Substitutions in an antibody Fv directed at a Tessaracoccus monooxygenase

The target is an antibiotic biosynthesis monooxygenase from Tessaracoccus, possibly a single domain of it. The site is a largely helical surface that mixes hydrophobic and polar side chains. All structures and changes in binding described here are computed predictions, and none is measured.

Target sequence: MITFIRFRNGDELLTELEAVAEYWRTKPGNISVELVRSVDEPSLMALIGRWENIGSYRRALGGQEGKLLLTPVLLHAVDEPTAYLPLGEAEAPLTF

Starting Fv: VH: EVKLHQSGAELVNPGASVKISCKAPGYTFTDNFIEWVKQRPGHGLEWIGEIDMEDGETNYNEKFKDKATFTADTSSNTAYMQLSSLTSDDSAVYYCAKDLFVYWGQGTTVTVSS VL: DIELTQSPSSMYASLGERVTITCKASQDVGNNVNWFQQKPGKSPKTLIYHAKFLFDGVPSRFSGSGSGQDYSLIISSLEFEDMGIYYCLQHSPTSATFGGGTKLELK

Binder residues carry the prefix H: (heavy chain) or L: (light chain), while target residues have none. Numbering runs sequentially along each chain and follows no antibody scheme. Each step is compared with the parent sequence, the best design up to that point.

The first step, H:V102L, lengthens a CDR-H3 valine that rests against Leu75 of the target. Computed binding goes down. The variant cannot be placed on the target with confidence, so its contacts are unknown, though the longer side chain may fit poorly where valine sits.

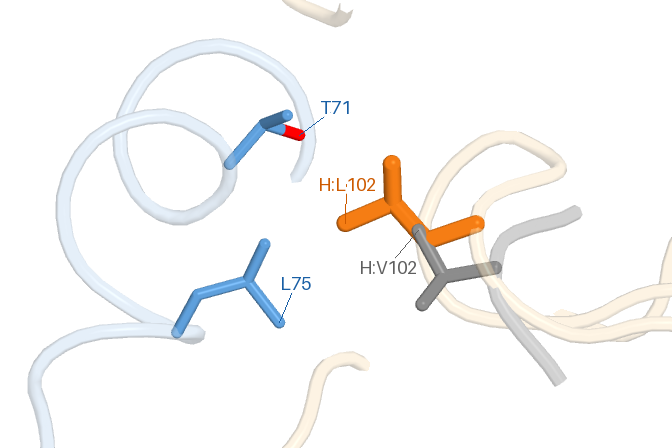
H:V102L beside Thr71 and Leu75, with the old side chain in gray, the new one in orange and target residues in blue. Dashes in these pictures mark polar contacts in a single prediction; the text follows the consensus of the predictions, so the two can differ.

H:Y103F removes the hydroxyl from the neighboring tyrosine, which also lies against Leu75. Computed binding is essentially unchanged, and the parent sequence stays. Phenylalanine keeps the contact, suggesting that the ring supplies what this position contributes.

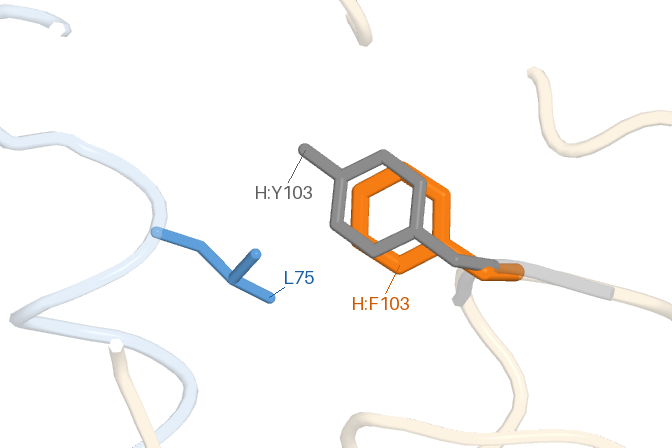
H:Y103F shown with Leu75 of the target.

H:Y103E exchanges the same ring on Leu75 for a carboxylate. This time computed binding goes down, and no reliable arrangement of the complex emerges. Since phenylalanine is tolerated, a plausible reading is that Leu75 needs a nonpolar partner, which glutamate cannot provide.

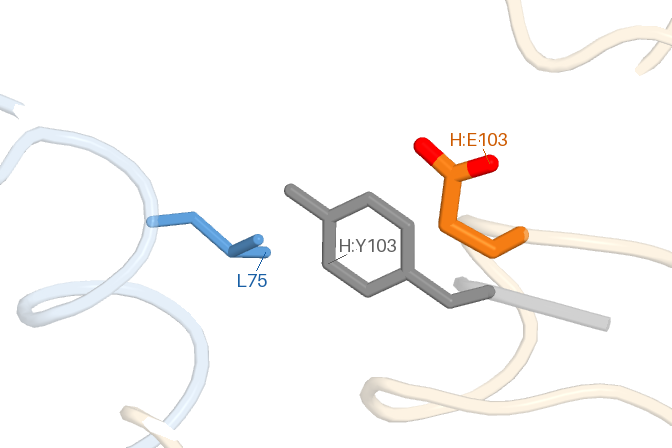
H:Y103E shown with Leu75 of the target.

In CDR-H1, H:F29L replaces a phenylalanine that only grazes Tyr57, Leu61, Leu74 and Thr82. Computed binding goes up, and the variant becomes the parent sequence. Leucine packs against Ile5 and Leu74. Being smaller and more flexible than the ring, it probably settles more closely into this hydrophobic patch.

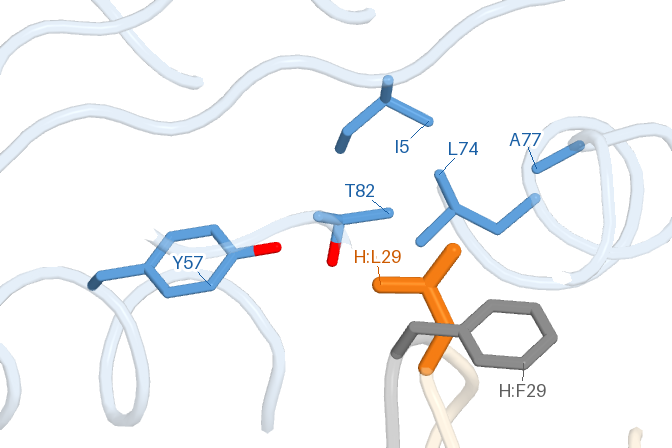
H:F29L among Ile5, Tyr57, Leu74, Ala77 and Thr82.

Next to it, H:Thr30 contacts Thr71, Leu74 and Leu75. With H:T30I, computed binding goes down. Isoleucine still reaches Thr71 and Leu75 but not Leu74; H:Leu29 also loses Leu74, and H:Asp99 loses Thr71 and Leu75. The added bulk may hold neighboring residues away from the helix, so that a more hydrophobic side chain gives poorer packing overall.

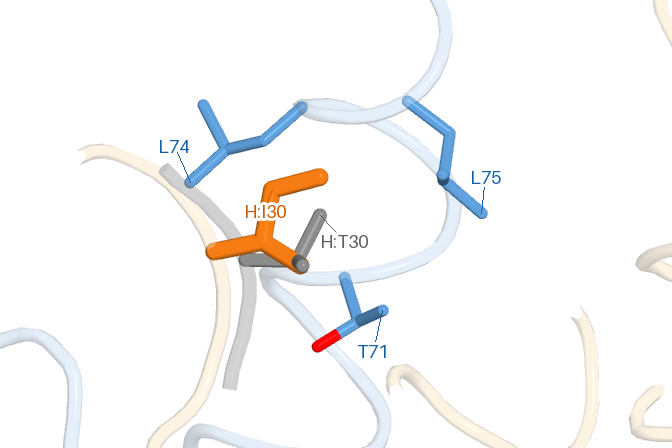
H:T30I with Thr71, Leu74 and Leu75.

H:V102Q returns to the valine on Leu75 and introduces a polar amide. Computed binding goes down sharply, and the model finds no dependable placement for the Fv. Both replacements tried here are longer than valine and lack its β-branch, so shape may matter, with polarity beside Leu75 a likely further cost.

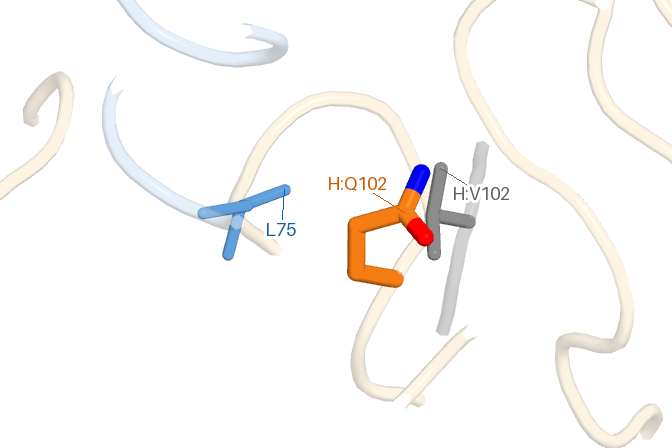
H:V102Q beside Leu75.

In CDR-L3, L:H91L replaces a histidine that packs against Leu68. Computed binding goes up, and the substitution joins H:F29L in the parent sequence. The new leucine makes only glancing contact with Leu68, but L:Asn32 now packs against that residue and H:Leu29 gains Leu61. The benefit therefore seems indirect, perhaps arising from a better seating of the surrounding loops.

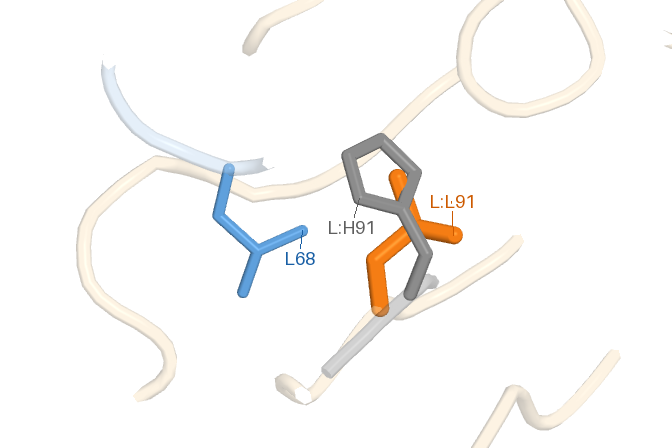
L:H91L beside Leu68.

H:D31N neutralizes a CDR-H1 aspartate that lies against Lys67 and hydrogen-bonds to Thr71 through both backbone and side chain. Computed binding goes up, and this substitution is also carried forward. Asparagine keeps the Lys67 contact and a hydrogen bond to Thr71, though not the backbone one. H:Leu29 gains Thr82 and L:Pro93 gains a backbone hydrogen bond to Gln64, while H:Thr30 and H:Asp99 lose Thr71 and H:Leu100 loses Pro72. This mixed exchange does not clearly explain the result, but an amide may be less costly to bury than a carboxylate that forms no salt bridge.

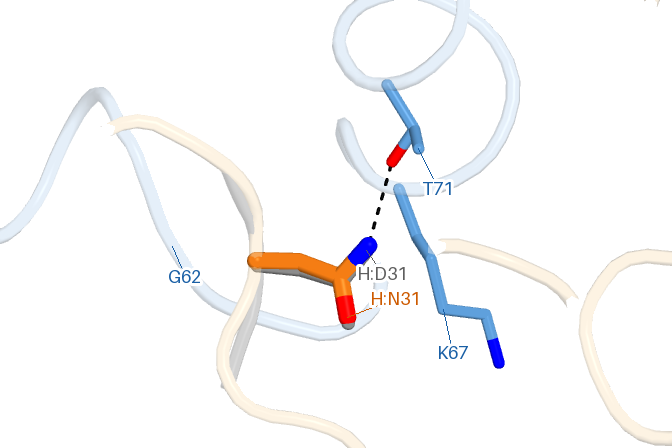
H:D31N with Gly62, Lys67 and Thr71.

H:L100S shortens a CDR-H3 leucine that spans Lys67, Leu68 and Thr71. Computed binding goes down by a large margin. Serine touches and hydrogen-bonds to Thr71 but reaches neither of the other two. Elsewhere, H:Leu29 loses Thr82, H:Asp99 loses Leu75, and a salt bridge between L:Lys52 and Glu16 disappears. One hydrogen bond is apparently a poor exchange for nonpolar bulk at the center of the interface.

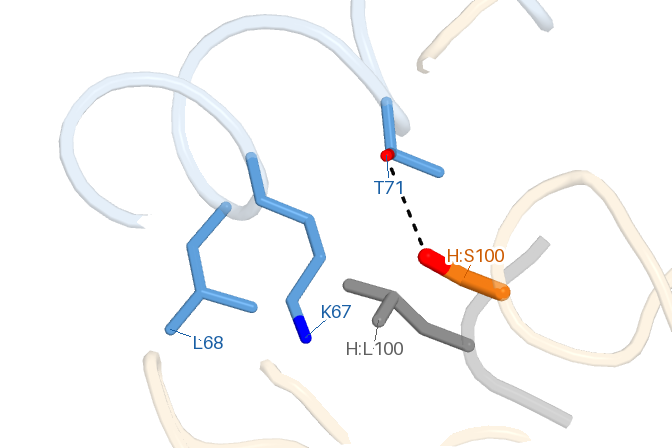
H:L100S with Lys67, Leu68 and Thr71.

H:Y27D places an acid in CDR-H1, where a tyrosine just brushes Leu61. Computed binding stays about level, and the parent sequence is retained. Aspartate makes no persistent contact with the target. The position appears peripheral, which would explain why so large a chemical change matters so little.

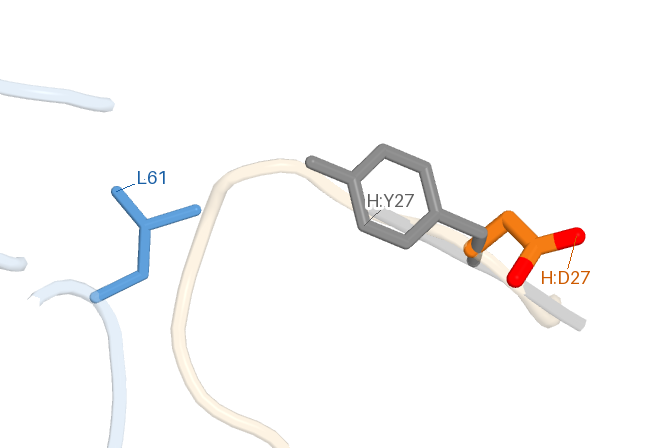
H:Y27D near Leu61.

H:Leu29 by now packs against Leu61, Leu74 and Thr82, and H:L29N substitutes a polar residue of similar size. Computed binding goes down. Asparagine only skims the two leucines, and H:Thr30 loses Leu75. Taken with the phenylalanine comparison, this suggests that the patch selects for both nonpolar character and a suitable shape.

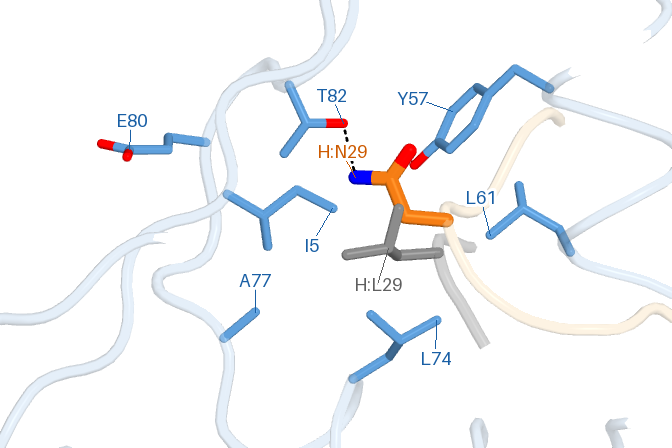
H:L29N among Ile5, Tyr57, Leu61, Leu74, Ala77, Glu80 and Thr82.

H:L100V trims the leucine on Lys67, Leu68 and Thr71 while keeping it hydrophobic. Computed binding goes down, though less than with serine. Valine retains all three contacts. L:Pro93 loses a backbone hydrogen bond to Lys67, whereas H:Glu35 gains a salt bridge to Lys67, H:Glu50 a hydrogen bond to Gln64, and L:Phe53 a contact with Glu16. These changes do not account for the decline, but the order of leucine, valine and serine is consistent with a need to fill the space with nonpolar atoms.

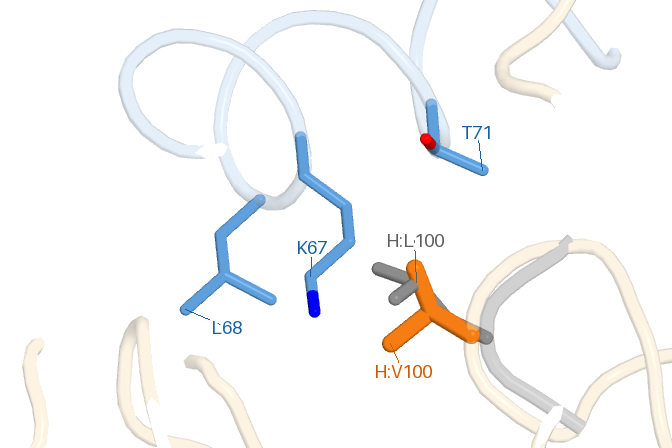
H:L100V with Lys67, Leu68 and Thr71.

L:Y49N alters a framework tyrosine that lies across Pro72, Leu75 and His76 and hydrogen-bonds to His76. The result is a steep fall in computed binding. Asparagine has only faint contact with Pro72 and Leu75 and none with His76, and H:Leu29 loses Thr82. The short amide presumably cannot replace the breadth and reach of tyrosine, although this step does not separate the ring's contribution from the hydroxyl's.

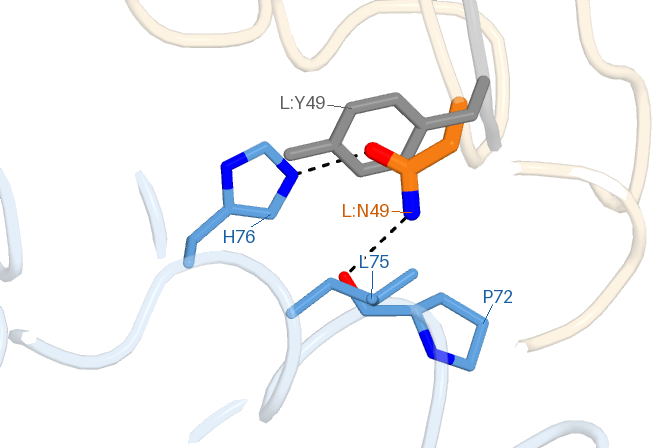
L:Y49N with Pro72, Leu75 and His76.

In CDR-H2, H:Glu50 forms a salt bridge with Lys67. On substitution to isoleucine, H:E50I, computed binding goes down. Isoleucine packs against the lysine but cannot pair with its charge, and H:Asn59 loses a hydrogen bond to Gln64. H:Asp99 regains Thr71 and H:Leu100 regains Pro72, yet this packing seems not to repay the lost polar interactions.

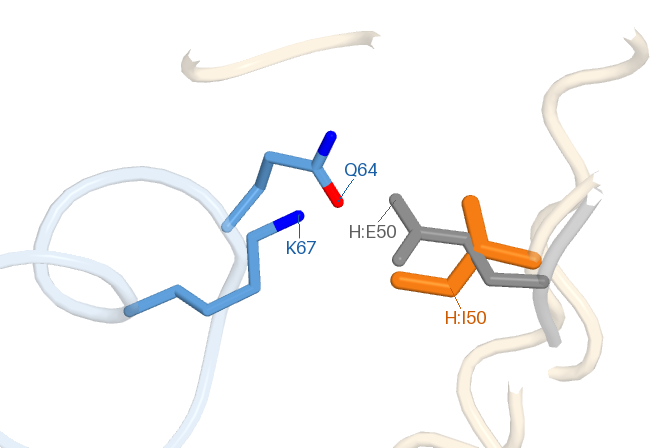
H:E50I with Gln64 and Lys67.

L:L91S puts a small polar residue in place of the leucine that lightly touches Leu68. Computed binding goes down. Serine touches Leu68 just as lightly, but L:Pro93 loses its backbone hydrogen bond to Gln64. Leucine thus outperforms both histidine and serine with little direct contact, possibly because its nonpolar bulk supports the conformation of CDR-L3.

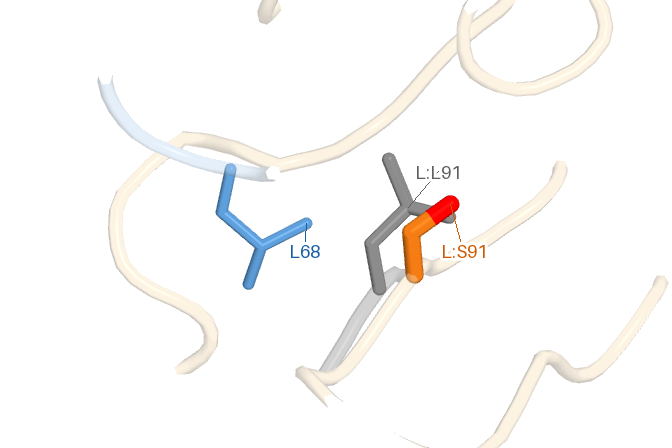
L:L91S beside Leu68.

The best design carries H:F29L, H:D31N and L:H91L. Its predicted binding is far better than that of the starting Fv, and its interface is modelled with confidence.

Final Fv: VH: EVKLHQSGAELVNPGASVKISCKAPGYTLTNNFIEWVKQRPGHGLEWIGEIDMEDGETNYNEKFKDKATFTADTSSNTAYMQLSSLTSDDSAVYYCAKDLFVYWGQGTTVTVSS VL: DIELTQSPSSMYASLGERVTITCKASQDVGNNVNWFQQKPGKSPKTLIYHAKFLFDGVPSRFSGSGSGQDYSLIISSLEFEDMGIYYCLQLSPTSATFGGGTKLELK

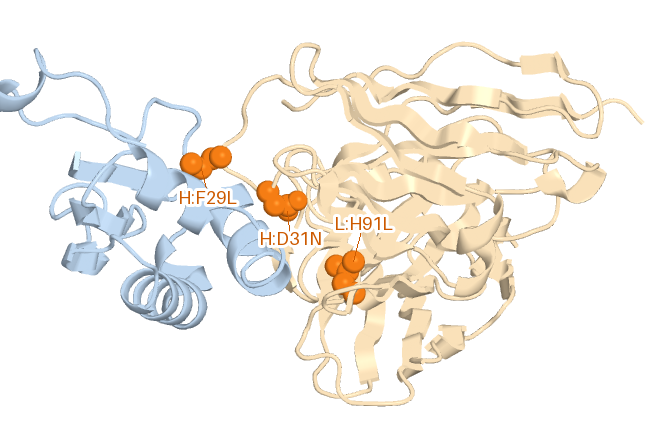
The final complex, with the target in pale blue, the binder in pale orange and the side chains that differ from the start as orange spheres.

Against this target, the predictions favor close nonpolar packing along the helical surface from Lys67 to His76, supported by a few polar partners. The largest computed losses come from placing polar side chains at H:100, H:102 and L:49. The preferred residues there are leucine across Lys67, Leu68 and Thr71, a compact valine on Leu75, and tyrosine over Pro72, Leu75 and His76. Leucine is also favored at H:29, in the patch formed by Leu61, Leu74 and Thr82, and at L:91, where its role appears indirect. Among the polar positions, Lys67 is best served by glutamate at H:50, and Thr71 by a neutral amide at H:31.

Either tyrosine or phenylalanine serves at H:103, and H:27 tolerates aspartate. The predictions argue against an acid at H:103, polar residues at H:29 or L:91, and a shorter side chain at H:100. They also discourage adding hydrophobic bulk indiscriminately: isoleucine at H:30 or H:50 and leucine at H:102 all lower computed binding.